The target was a DUF2267 domain-containing protein from Sciscionella, and the sequence used may represent just one domain of it. Its site was a largely helical surface, with small and nonpolar side chains bordered by charged and polar ones.

Target sequence: MSSTRVSLPADRGMPAAEYIQYGRRGFPVRYDEIVDRVRAGGGPVNKVEAEALVQSVAAVLGQRLTGAQAGRLADHLPEELRRSLIEADQGQRFGAVEFLGRVAQREAMGRTGEQLRVHVRAVFGVLAEAVSTGEFEEVLDQLPADYEQLVSVAG

Starting design, a 65-residue minibinder: FRFLRDGRYTARDHREDVREALRRNPDRRPMLDFLLSEVDEAGKDGPVSPEALRELRDALVSYLR

Folding the sequences together gives this model.
């Protein structure tokens, strides 16, 4: 008679032998963790400013992406960012300079273009890690080439 | 606005158009100040590239619609 291995209930800390994910969706990184990683990763150190930046970037990203792209990303993000992505007026076509200008207008912090690029790169870097399925990178690859300045470190 | 005319769009044209846009739309100052800083930054080490000028022109046109 073989003994039956019983899966543990609901705790996310499953042992290594059960590596195959039961929920392909996973659990989204929490909003406060995204904000903290942006603060640590080249974004504003001040928490209020970092939240304003993250929300502004998400909203403008939602404007730039199609509804399908935004929906795919939103499934991997906390509610505070999901709303910004989904409720935007989606499907607008614009380049990276206009993307930055829209972020500048929304956050209204008076940052230089170089500071804003550093900050937006920090947000994109954190979003790429948070969307661990690689879907954020796939979306970025579909954007015009001038968006590479928001993904690459060298400016 | 200079961006409406045929011909080359220069960094000087961009600065003039942004300043005019600021006079007409003071509520958009954060975005328009960004566009001014961008042309200055792009021209820091030499003439502004045609690609950079095209991006700046397109951004300004879009913001004014």
């Amino acid at each position: 008679m073989s003994s039956t291995r019983v899966s543990l209930p609901a705790d996310r800390g499953m042992p290594a032998a059960e590596y195959i994910q039961y929920g392909r969706r996973g659990f989204p990184v929490r909003y406060d963790e995204i904000v903290d990683r942006v603060r640590a990763g080249g974004g504003p150190v001040n928490k209020v400013e970092a939240e304003a930046l993250v929300q502004s970037v998400a909203a403008v990203l939602g404007q730039r992406l199609t509804g399908a792209q935004a929906g795919r990303l939103a499934d991997h993000l906390p509610e505070e960012l999901r709303r910004s992505l989904i409720e935007a007026d989606q499907g607008q076509r614009f380049g990276a300079v206009e993307f930055l200008g829209r972020v500048a207008q929304r956050e209204a912090m008076g940052r230089t273009g170089e500071q804003l690029r550093v900050h937006v790169r920090a947000v994109f870097g954190v979003l790429a890690e948070a969307v661990s399925t690689g879907e954020f990178e796939e979306v970025l690859d579909q954007l015009p080439a001038d968006y590479e300045q928001l993904v690459s470190v060298a400016g | 606005f200079r961006f409406l005319r045929d011909g080359r769009y220069t960094a000087r044209d961009h600065r003039e158009d942004v300043r005019e846009a600021l006079r007409r739309n003071p509520d958009r100052r954060p975005m328009l100040d960004f566009l001014l800083s961008e042309v200055d930054e792009a021209g820091k080490d030499g003439p502004v590239s045609p690609e950079a000028l095209r991006e700046l022109r397109d951004a300004l046109v879009s913001y004014l619609r």

The binder approached mainly with its second and third helices, facing the target between R93 and R117. All structures, and every judgment of whether a mutation helped, hurt or preserved binding, came from computation rather than measurement.

The first mutant combined A11P and R28S, and probably improved binding by a large margin. Binder position 11, in the first helix, had no steady target contact as either alanine or proline. Position 28, in the loop before the second helix, only grazed target Q105 before and after. The contacts did not explain the gain, and neither mutation could be credited alone. Both were carried forward in the reference, the best design so far.

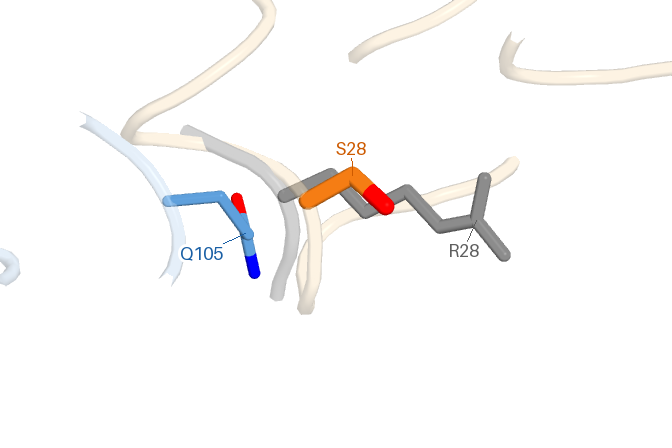
R28S beside target Q105, with the old side chain in gray, the new one in orange and the target's residues in blue. Dashes in these pictures mark polar contacts in a single prediction; some don't hold up in repeat predictions, and the text doesn't count them.

Predicted binding by the L35F mutant trailed that of the reference badly. L35, in the binder's second helix, had made only a glancing contact with target V97, and with phenylalanine there the complex could not be modelled with confidence. The larger, rigid ring may have crowded the binder's own helices or the interface next to them.

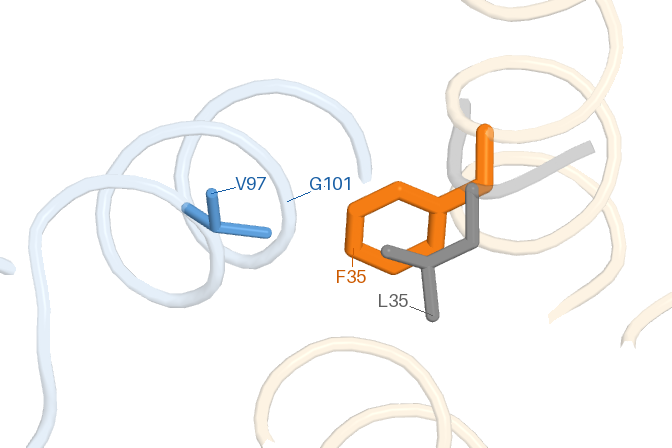
L35F with target V97 and G101.

The computed consequence of Y63F for complex formation was a loss. In the reference, Y63 of the binder's third helix lightly touched target E98 and Q105, whereas phenylalanine reached only E98. Since the mutation removed just a hydroxyl, that group plausibly suited this polar edge of the site, although no specific hydrogen bond was identified.

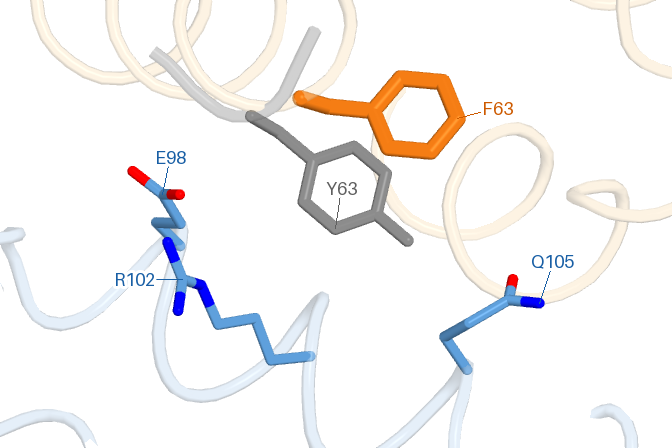
Y63F with target E98, R102 and Q105.

As for F34L, the binder was predicted to bind far worse. From the second helix, F34 had nestled against target V97, L100, G101, A104, G113 and L116, while the leucine mutant had no reliable placement. Glycine and alanine leave room on a helix surface for a broad, flat ring, and leucine, though also hydrophobic, was probably too small and differently shaped to fill it.

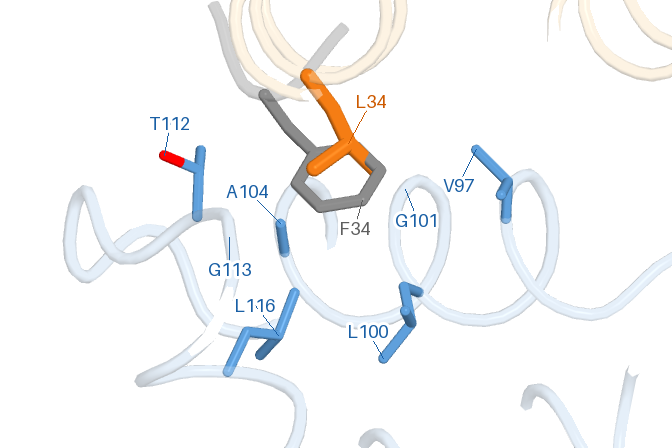
F34L among target V97, L100, G101, A104, T112, G113 and L116.

Following R29A, modelled binding was reduced. R29, at the start of the binder's second helix, had brushed target Q105, and alanine made no lasting contact. The binder shifted, losing the backbone hydrogen bonds from D27 and M31 to target Q105 and the packing of P30 on target A108. New contacts from binder R8, Y9 and D17 to target E148, D146 and V97, respectively, did not compensate. The arginine may have helped hold this end of the helix in place.

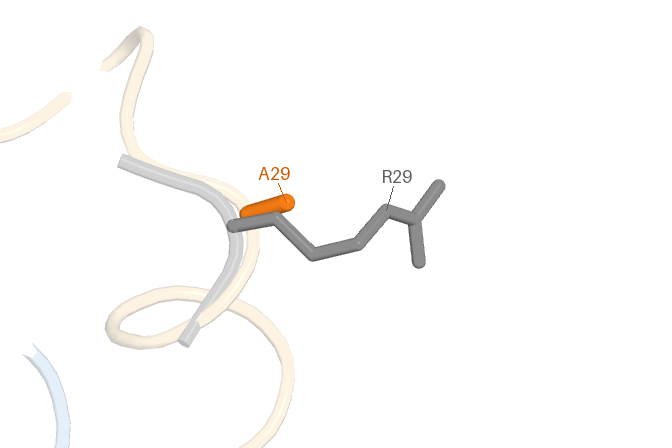
R29A, with no target residue close enough to be drawn.

L56Q was a probable impairment, and a large one. L56, in the binder's third helix, had only skimmed target V97, and glutamine lost even that. The binder moved much as it had with R29A, giving up the same Q105 hydrogen bonds and A108 packing. Its Y9 and D17 met target D146 and V97, respectively, but D17 also came close to the like charge of D146. So large an effect from so little contact suggested that the leucine supported the binder's own hydrophobic packing.

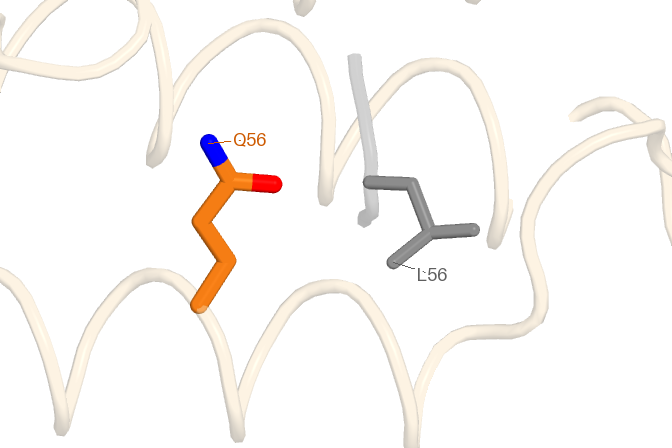
L56Q, with the old binder laid onto the new pose and no target residue near enough to be drawn.

With L35F and Y63K together, computed binding fell far behind the reference. The light contacts of binder L35 with target V97, and of binder Y63 with target E98 and Q105, gave way to a complex with no dependable pose. L35F had already done this alone, so the lysine's own effect could not be read.

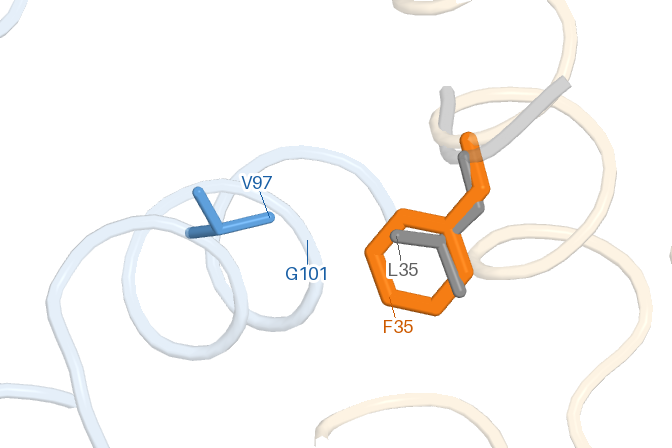
L35F, from the double mutant with Y63K, beside target V97 and G101.

For L56A, the predicted consequence was a large loss. Alanine no longer held the faint contact with target V97, and binder P30 came off target A108, although binder M31 picked up target R102. Both a polar and a small nonpolar replacement had now fared poorly, consistent with a need for hydrophobic bulk at position 56 to brace the helices.

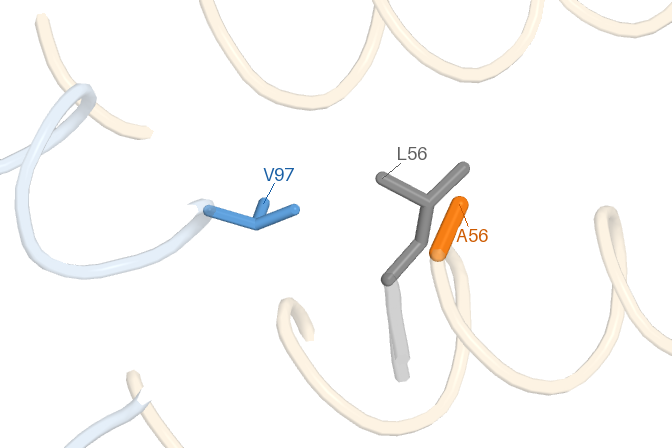
L56A beside target V97.

With P30I and E41D, the binder was expected to bind worse. Near the start of the second helix, isoleucine kept the proline's contacts with target Q105 and A108 and added A104. At the far end, E41 had just reached target E114, and aspartate sat close to that like charge. The binder shifted, bringing M31 against target R102 but breaking the D27 and M31 backbone hydrogen bonds to target Q105. Either the loss of proline's rigidity or charge repulsion could have been responsible.

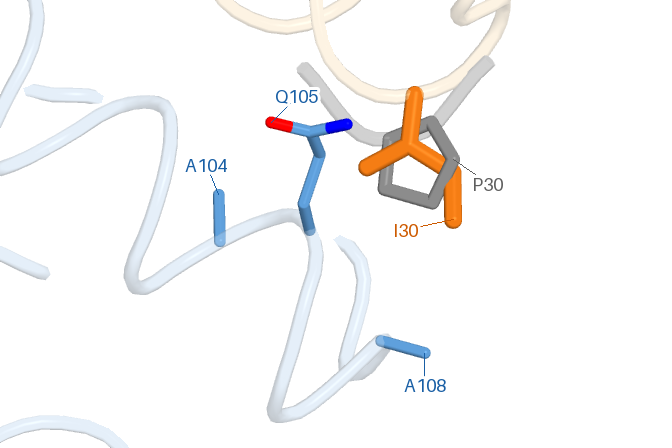
P30I with target A104, Q105 and A108.

Following M31F, predicted binding was enhanced. M31, in the binder's second helix, had lain against target E98, G101 and Q105, with a backbone hydrogen bond to Q105. Phenylalanine preserved all of this and also packed against target R102. The ring probably covered the flat patch at G101, and the nonpolar stems of the side chains around it, more fully than flexible methionine had. M31F joined A11P and R28S in the reference.

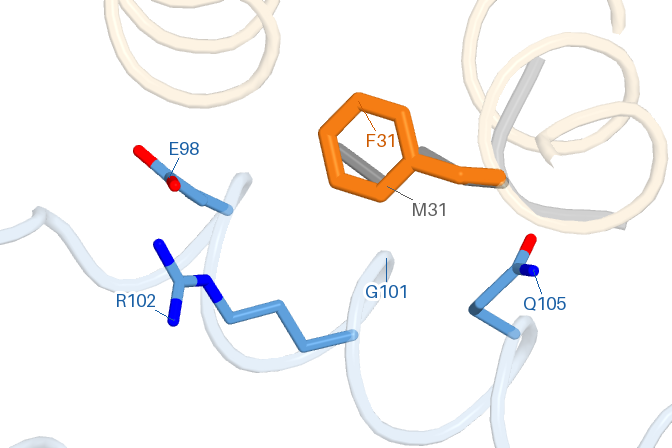
M31F with target E98, G101, R102 and Q105.

F34Y with Y63D probably impaired binding severely. In the new reference, binder F34 still occupied its nonpolar pocket and binder Y63 rested on target R102, but the mutant could not be placed with confidence. A hydroxyl may have been unwelcome in the pocket, while aspartate removed a ring and put negative charge near target E98. The two effects could not be separated.

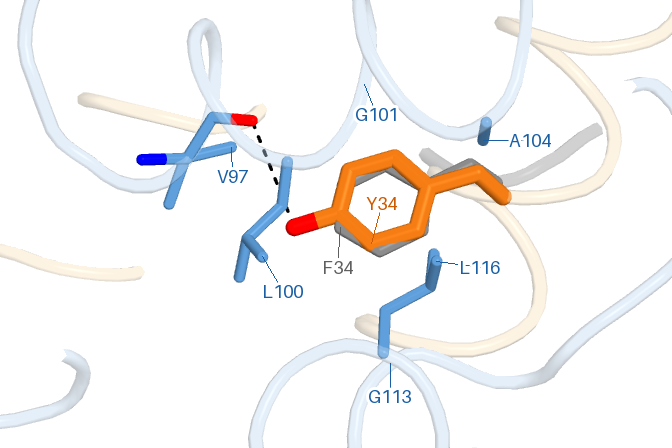
F34Y, from the double mutant with Y63D, among target V97, L100, G101, A104, G113 and L116.

Modelled binding by the mutant carrying F34R and E38R lagged far behind the reference. Binder F34 had filled the pocket, and E38, a turn further along the helix, had formed a salt bridge with target R117. No trustworthy pose remained. Burying a charge among nonpolar residues and setting arginine against arginine were both plausible causes.

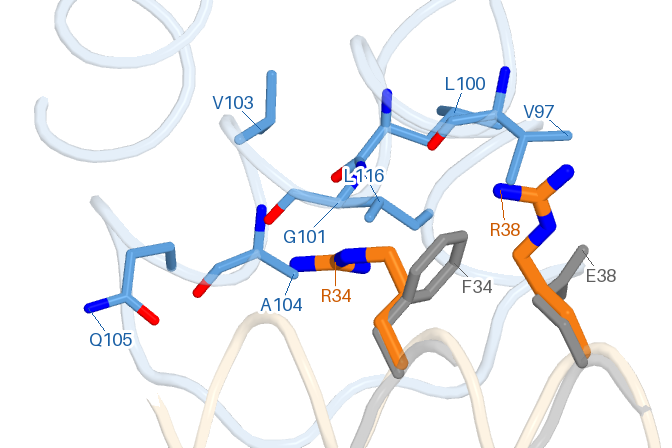
F34R and E38R laid onto the earlier design's pose, with target V97, L100, G101, V103, A104, Q105 and L116.

P30V and F34Y together produced a large computed loss. Valine kept the contact with target Q105 but not A108. Tyrosine stayed in the pocket, losing target V97 and gaining T112. The binder shifted so that its L4 and R8 met target A145 and its R8 paired with target E148. Meanwhile, binder D27 and F31 lost their backbone hydrogen bonds to target Q105, and binder A59 left target E98. Neither mutation was isolated, but those hydrogen bonds had also disappeared in the other mutant lacking P30.

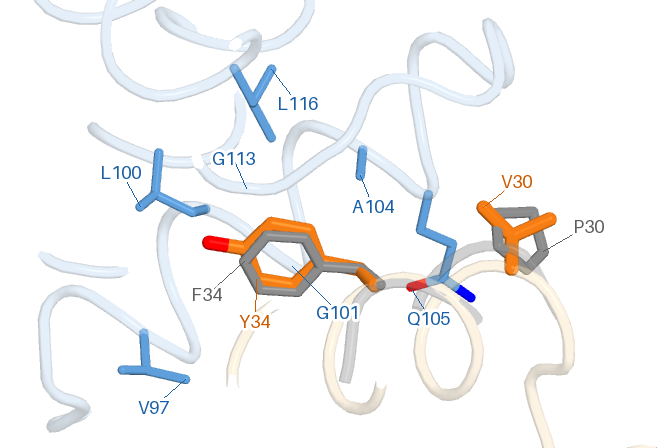
F34Y and P30V with target V97, L100, G101, A104, Q105, G113 and L116.

As for D27E, the binder was predicted to bind about as well as before. This binder loop residue hydrogen-bonded to target Q105 through its backbone, which probably explained why a longer side chain of the same charge made little difference. The reference kept D27.

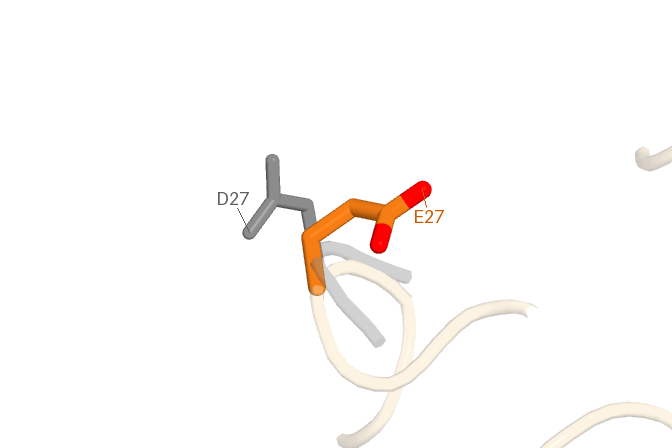
D27E, with no target residue within drawing distance.

Following E38K, modelled binding was sharply reduced. Binder E38 had been paired with target R117, and with lysine in its place no convincing pose emerged. The reversal presumably turned attraction into repulsion. It also showed that a positive charge here was enough to upset the predicted complex even with F34 intact.

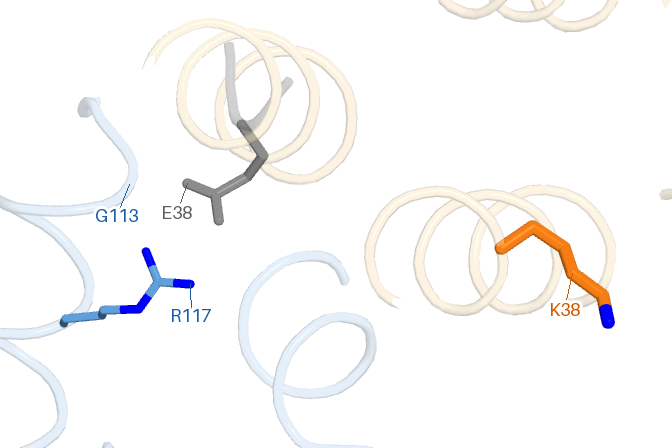
E38K laid onto the earlier design's pose, near target G113 and R117.

E41Q was probably a wash. Glutamate and glutamine at this position in the binder's second helix both made only marginal contact with target E114. Removing the like charge brought no evident benefit, suggesting that any repulsion from E41 was weak, and the mutation was not carried forward.

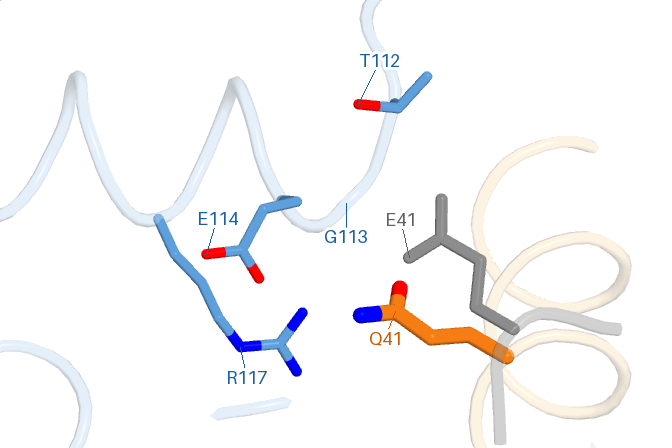
E41Q with target T112, G113, E114 and R117.

The best design overall carried A11P, R28S and M31F. It had a confidently modelled interface and was predicted to bind far better than the starting design.

Final design: FRFLRDGRYTPRDHREDVREALRRNPDSRPFLDFLLSEVDEAGKDGPVSPEALRELRDALVSYLR

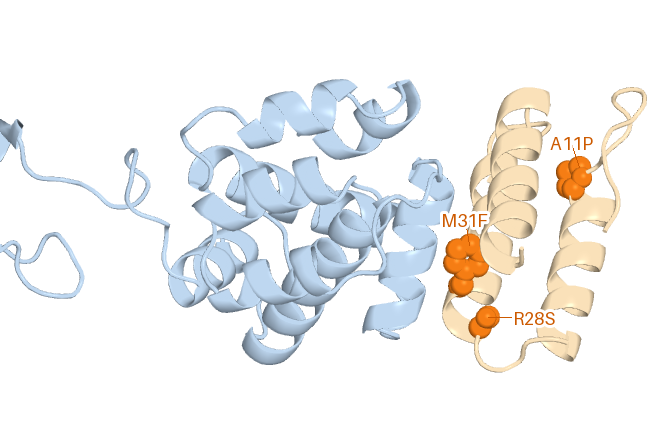
The whole final complex, with the target in pale blue, the binder in pale orange and the side chains that differ from the start as orange spheres.

For this target, the predictions favored a helix presenting two phenylalanines and an acid. Binder F34 filled the pocket formed by target V97, L100, G101, A104, G113 and L116, binder F31 covered target E98, G101, R102 and Q105, and binder E38 paired with target R117. They also favored keeping P30 against target Q105 and A108, along with the backbone hydrogen bonds from binder positions 27 and 31 to Q105. On the binder's third helix, tyrosine was preferred at 63, beside target R102. The contacts of binder A59 with target V97 and E98, and of binder S62 with E98, completed the interface but were not probed by mutation.

Away from the main contacts, the predictions favored retaining R29, L35 and L56, and the pairing of P11 with S28, while D27E and E41Q were tolerated. They argued against a positive charge at binder position 38, an aromatic ring at 35, a small or polar residue at 56, and leucine at 34. Tyrosine and arginine at 34, and replacements for P30, also looked unfavorable, though these were seen only alongside other mutations.